# Designing a minibinder against an MmcB family protein

A tyrosine sits among the isoleucine-rich strands of this site on the MmcB family DNA repair protein from Romboutsia timonensis.

Target sequence: MNKCFISDIEYSHNNYRFDVIGVNLEENKIIILETKVSLNDYKKDNKKDNYIECCNELYIITNDYSVKLESEKNRNITGIIYYDTLRNSINVYKNDITNNNVKLNKDEVVKKIYNKYWNKIHKI

Starting binder, 86 residues: NPSYSFKVGPSGFKSFLKEALENPEENEESVLAAAAVAVIFKKILKRKDDDDDDDDDDDEKEERKELRELAEAGIDFLEELALLAA

All structures and binding outcomes here come from computation rather than measurement. Each round edits the best binder so far, called the reference.

## Round 1: asparagine in place of Ser5, leucine in place of Glu28

Problem: How do these edits to the binder's strand and second helix fare?

Solution: They are predicted to impair binding greatly. Ser5 rests against target Asn91, while Glu28 hydrogen-bonds to target Asn24 and forms salt bridges with target Lys29 and Lys94. Leucine cannot make those polar links, but the variant has no reliable pose, and either edit could be responsible.

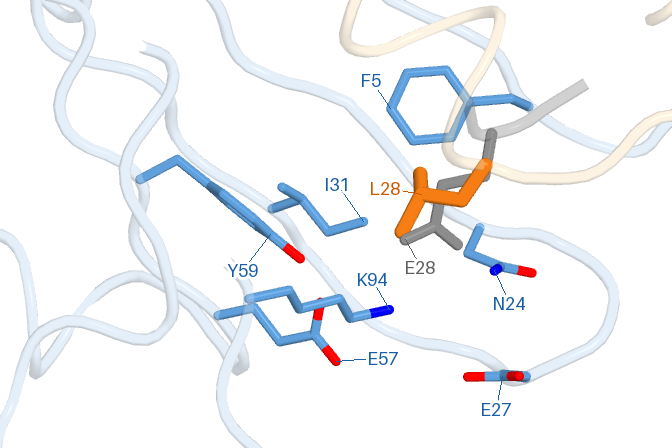
Leucine (orange) in place of Glu28 (gray), with target Asn24, Ile31 and Lys94 in blue. Dashes in these pictures mark polar contacts in a single prediction; the text follows the consensus of the predictions, so the two can differ.

## Round 2: tyrosine in place of Glu28, methionine in place of Ala36

Problem: What do larger side chains do in the second helix?

Solution: The calculation strongly disfavors them and finds no dependable placement. Tyrosine removes Glu28's charge, and methionine may crowd target Ile61 and Ile81, where Ala36 fits.

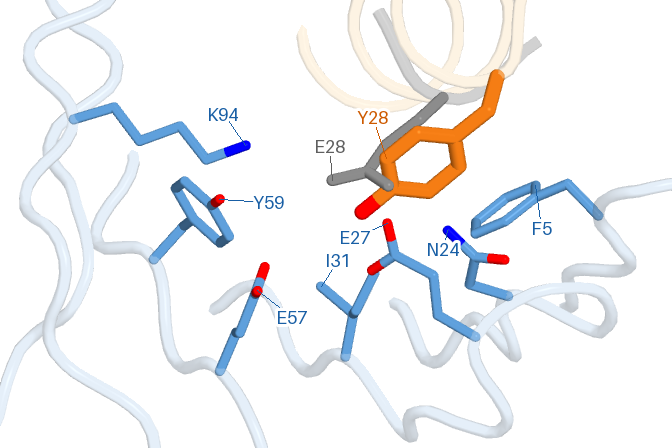
Tyrosine in place of Glu28, with target Asn24, Ile31 and Lys94.

## Round 3: isoleucine in place of Leu32, glutamine in place of Ala82

Problem: How does this pair, in the second and third helices, compare?

Solution: It is predicted to bind better and becomes the reference. Ile32 keeps leucine's contacts with target Leu33 and Tyr59 and adds target Ile81. Gln82 still lies against target Tyr117, and its amide hydrogen-bonds to the backbone of target Ser7. Either gain could contribute.

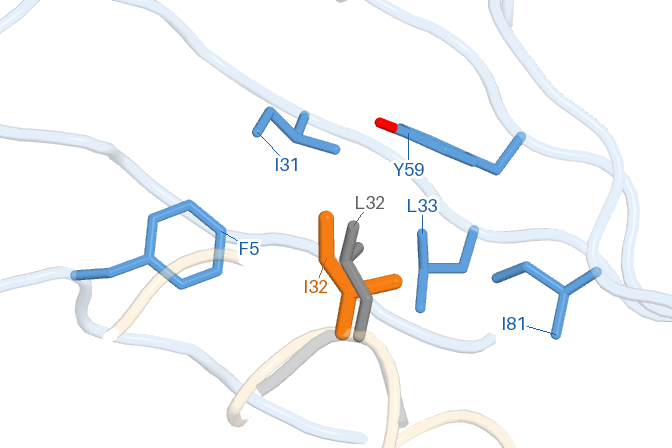
Isoleucine in place of Leu32, with target Leu33, Tyr59 and Ile81.

## Round 4: leucine in place of Phe6, threonine in place of Val31

Problem: What follows from a smaller strand residue and a more polar second helix?

Solution: The variant is predicted to bind worse. Leu6 keeps the backbone hydrogen bond to target Ile90 but loses the ring's packing there. Thr31 still meets target Phe5, though its hydroxyl may suit that nonpolar neighbor less.

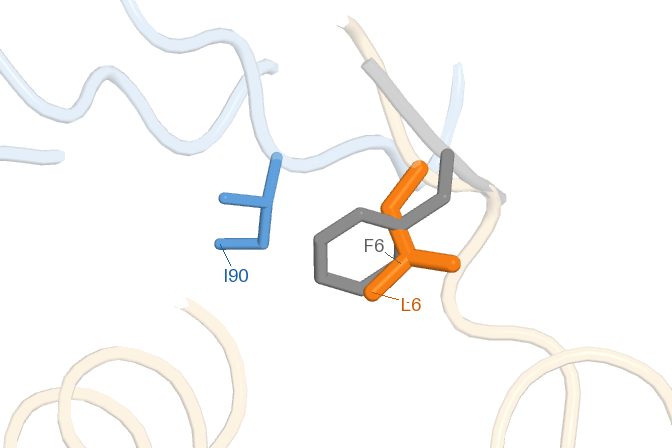
Leucine in place of Phe6, with target Ile90.

## Round 5: tyrosine in place of Lys43, aspartate in place of Leu78

Problem: How do charge changes in the second and third helices fare?

Solution: Predicted binding is far worse, with no settled pose. In the reference, Lys43 touches target Thr35 and Leu78 touches target Ile9. A charge beside that isoleucine is plausibly costly, though tyrosine may also contribute.

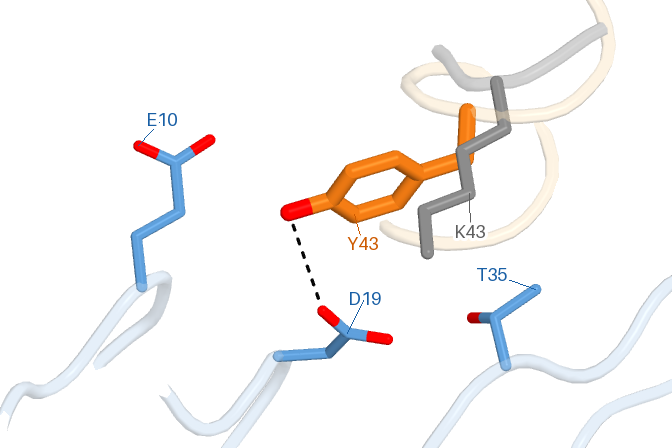
Tyrosine in place of Lys43, with target Glu10, Asp19 and Thr35.

## Round 6: asparagine in place of Ile40, histidine in place of Leu78

Problem: What happens when these helix positions turn polar?

Solution: The calculation heavily disfavors the pair and cannot place it reliably. Ile40 lies against target Ile61, Thr62 and Asn63, and Leu78 against target Ile9, so both edits may sacrifice hydrophobic packing.

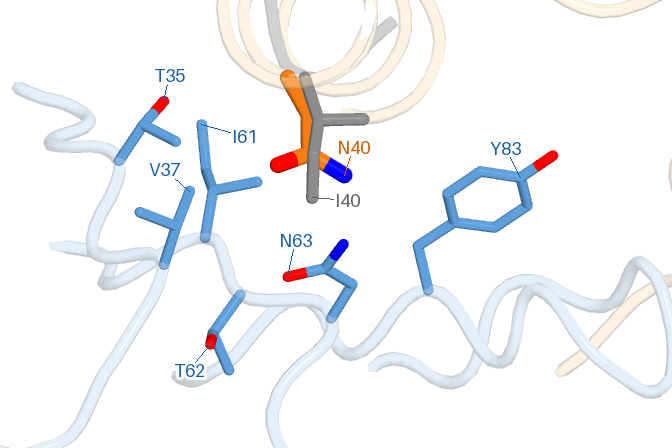
Asparagine in place of Ile40, with target Ile61, Thr62 and Asn63.

## Round 7: methionine in place of Tyr4, asparagine in place of Gly9

Problem: What do these edits to the strand and following loop do?

Solution: Predicted binding is about the same, and the reference stays. Met4 preserves tyrosine's packing and backbone hydrogen bond with target Val92. Binder position 9 only grazes target Asn88, before and after.

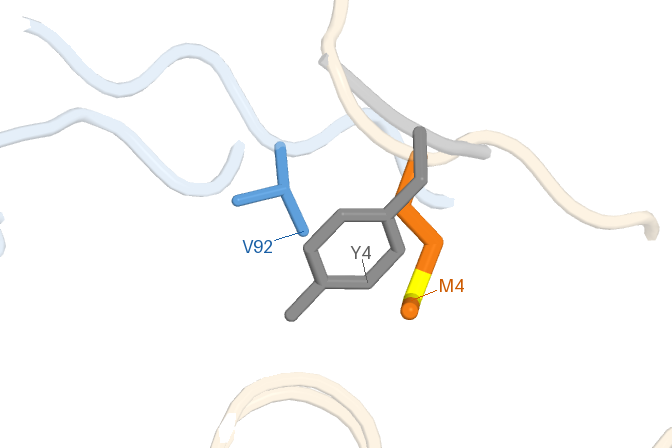
Methionine in place of Tyr4, with target Val92.

## Round 8: arginine in place of Tyr4, alanine in place of Val37

Problem: What comes of charging the strand and trimming the second helix?

Solution: The calculation is roughly indifferent, so neither edit is kept. Arg4 holds the same contacts with target Val92, suggesting the ring is dispensable. Ala37 settles against target Ile90, which valine only brushes.

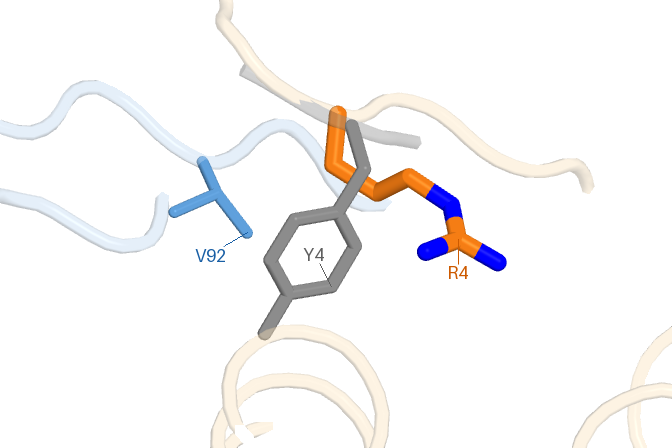
Arginine in place of Tyr4, with target Val92.

## Round 9: leucine in place of Ile40, tyrosine in place of Phe41

Problem: How do these neighboring edits in the second helix fare?

Solution: They are predicted to improve binding and are carried forward. Leu40 retains target Ile61, Thr62 and Asn63 as partners and adds target Thr35 and Tyr83, perhaps because it branches farther from the backbone. Tyr41 keeps phenylalanine's packing against target Tyr83 and adds a hydrogen bond to it. Their contributions cannot be separated.

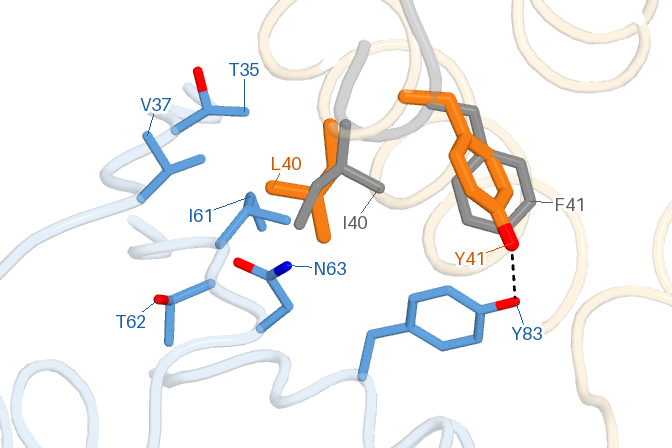
Leucine in place of Ile40 and tyrosine in place of Phe41, with target Thr35, Ile61 and Tyr83.

## Round 10: leucine in place of Tyr4 and of Ile44

Problem: What does leucine do at these strand and second-helix positions?

Solution: The design is predicted to bind far worse. Leu4 keeps the contacts with target Val92, while Leu44 loses only marginal ones with target Val37 and Asn63. Binder Val8 loses its backbone bond to target Ser89, but the local contacts hardly explain so large a drop.

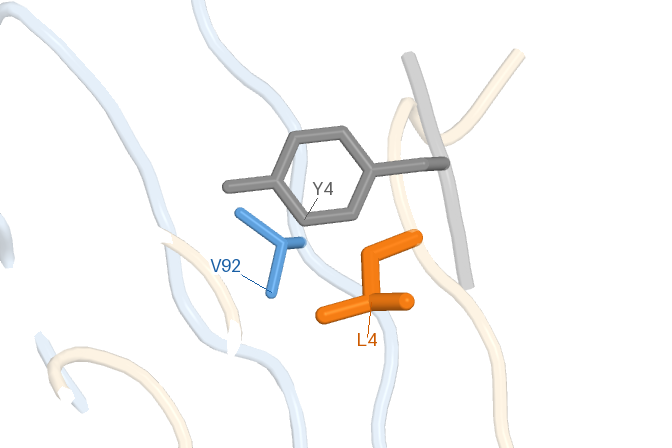
Leucine in place of Tyr4, with target Val92.

## Round 11: threonine in place of Ser5, valine in place of Glu25

Problem: How do branched residues fare in the strand and a loop?

Solution: They are strongly disfavored by the calculation. Thr5 trades packing for a hydrogen bond with target Asn91. Val25 gives up glutamate's contacts with target Met1 and Asn2, possibly for lack of reach.

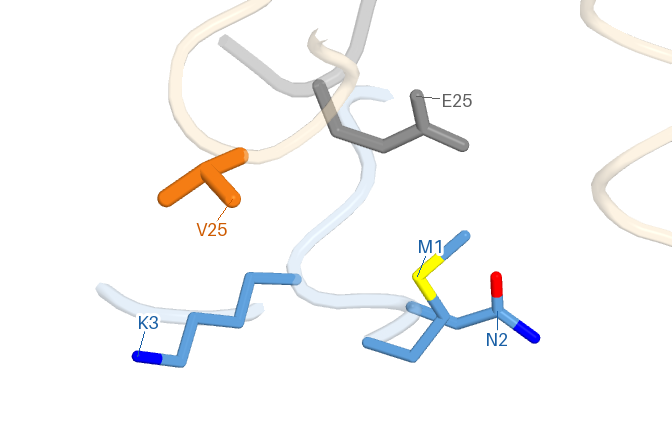
Valine in place of Glu25, with target Met1, Asn2 and Lys3.

## Round 12: proline in place of Ile32, asparagine in place of Leu40

Problem: What do these second-helix edits do?

Solution: They are predicted to impair binding severely, leaving no trustworthy pose. Ile32 now touches the target only lightly, but proline may distort the helix. Asparagine is probably a poor substitute for leucine against target Ile61 and Tyr83.

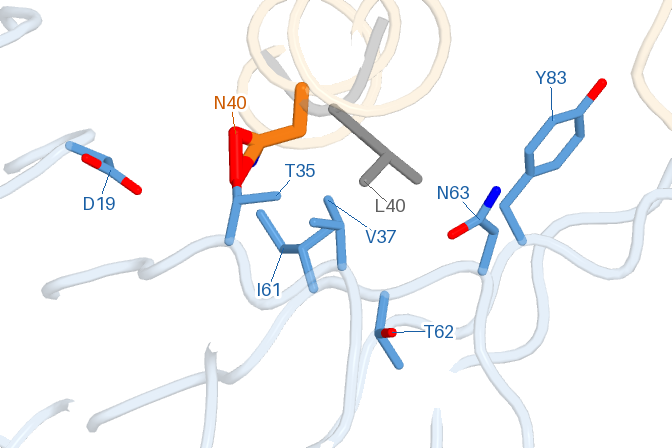
Asparagine in place of Leu40, with target Thr35, Ile61 and Tyr83.

## Round 13: valine in place of Leu40, asparagine in place of Gln82

Problem: What happens when these helix side chains shorten?

Solution: Predicted binding falls sharply. Of leucine's partners, Val40 keeps only target Tyr83, suggesting that reach matters alongside hydrophobicity. Asn82 exchanges glutamine's current contact with target Phe5 for a hydrogen bond to the backbone of target Ser7, and may share responsibility.

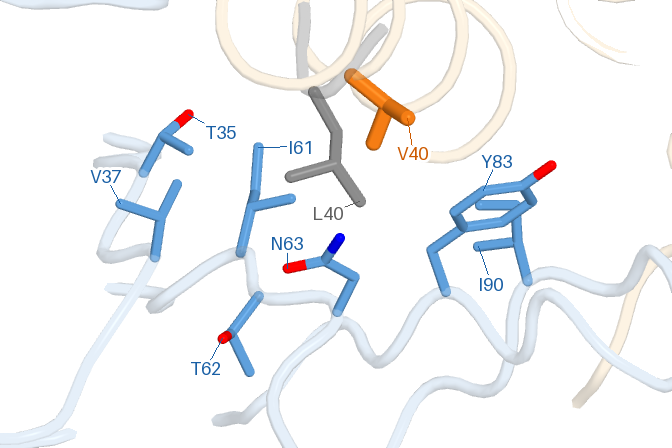
Valine in place of Leu40, with target Thr35, Ile61 and Tyr83.

## Round 14: leucine in place of Ala36, tyrosine in place of Leu40

Problem: How does added bulk on successive helix turns fare?

Solution: The variant is predicted to bind far worse, and its placement is uncertain. Ala36 and Leu40 both already meet target Ile61, so enlarging them may overfill the space.

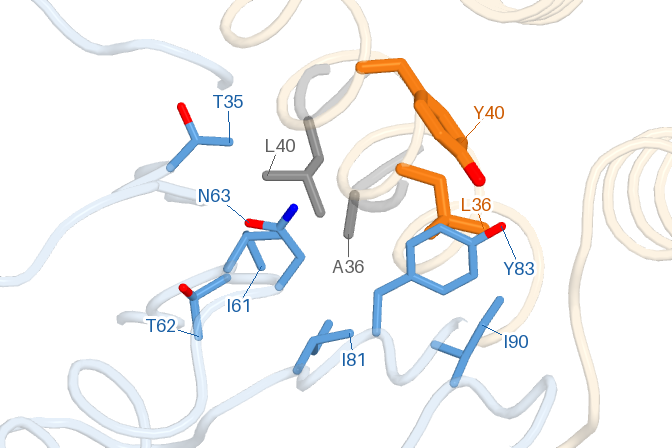
Leucine in place of Ala36 and tyrosine in place of Leu40, laid onto the earlier pose with target Ile61, Ile81 and Tyr83.

## Round 15: aspartate in place of Glu28, glutamate in place of Tyr41

Problem: What do these acidic residues do in the second helix?

Solution: The calculation strongly disfavors them and yields no convincing pose. Glutamate removes the ring that lies against target Tyr83, and the shorter aspartate may miss Glu28's hydrogen bond to target Asn24.

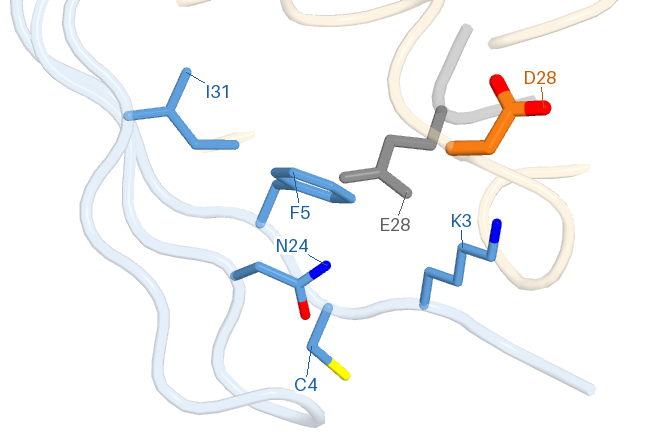
Aspartate in place of Glu28, with target Phe5, Asn24 and Ile31.

## Round 16: leucine in place of Val8, serine in place of Ile44

Problem: How does a larger loop residue fare alongside a smaller helix residue?

Solution: The pair is predicted to bind much worse. Leu8 packs more widely, reaching target Tyr83, but loses the backbone bond to target Ser89. Ser44 loses isoleucine's faint contacts. Binder Pro10 and Phe16 also lose packing, suggesting a shift around the loop.

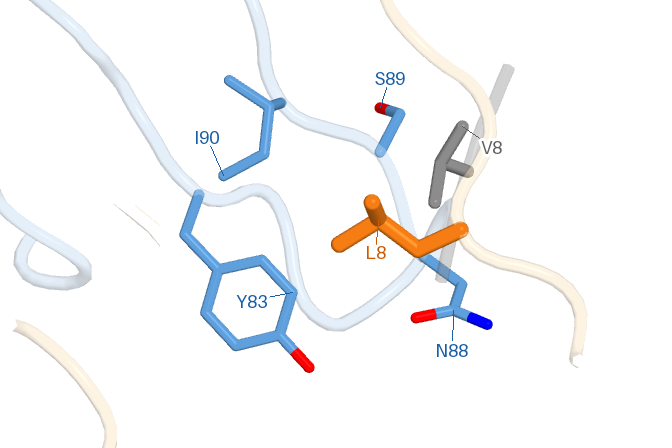
Leucine in place of Val8, with target Tyr83, Asn88, Ser89 and Ile90.

## Round 17: tyrosine in place of Pro24, phenylalanine in place of Ala85

Problem: What do aromatic rings do in a loop and the third helix?

Solution: They are predicted to impair binding greatly. Tyr24 only skims target Asn2, where proline has no lasting contact. Phe85 meets target Cys4 but loses alanine's packing with target Phe5 and backbone hydrogen bond to target Tyr114, perhaps because the ring displaces the helix end.

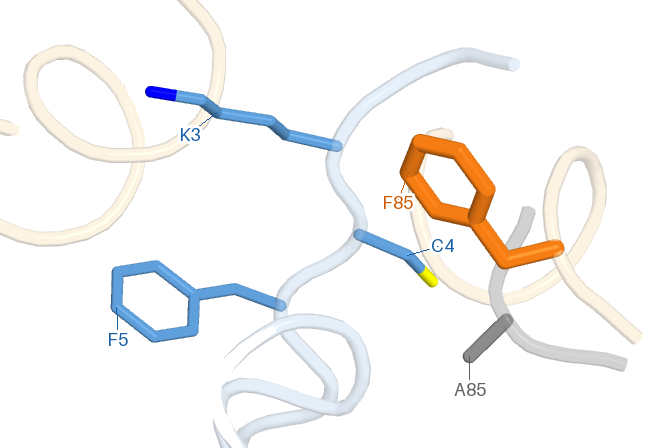
Phenylalanine in place of Ala85, with the old binder laid onto the new pose beside target Lys3, Cys4 and Phe5.

## What this target wants

The best design comes from round 9 and is predicted to bind far better than the start. It carries isoleucine in place of Leu32, leucine in place of Ile40, tyrosine in place of Phe41 and glutamine in place of Ala82.

Final sequence: NPSYSFKVGPSGFKSFLKEALENPEENEESVIAAAAVAVLYKKILKRKDDDDDDDDDDDEKEERKELRELAEAGIDFLEELQLLAA

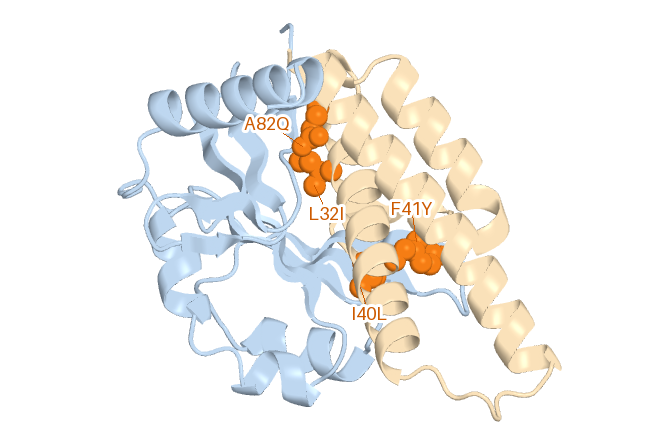
The final complex, with the target pale blue, the binder pale orange and the changed side chains as orange spheres.

Because the edits come in pairs, preferences at single positions are inferences. The predictions favor a binder strand and loop whose backbone pairs with target Asn88, Ser89, Ile90 and Val92, with binder Phe6 and Val8 against target Ile90. Binder position 4 accepts tyrosine, methionine or arginine, although the variant with leucine is disfavored.

In the binder's second helix, they favor isoleucine at 32, small alanine at 36, leucine at 40 spanning target Thr35, Ile61 and Tyr83, and tyrosine at 41 to pack and hydrogen-bond with target Tyr83. In its third helix, they favor hydrophobic Leu78, the long amide of Gln82 and small Ala85.

The predictions argue against polar, shorter or aromatic residues at binder position 40, bulk at 36 or 85, polarity at 78 and proline within the second helix. They also favor keeping binder Glu28 and Ile44, since every variant that replaces either is predicted to bind far worse.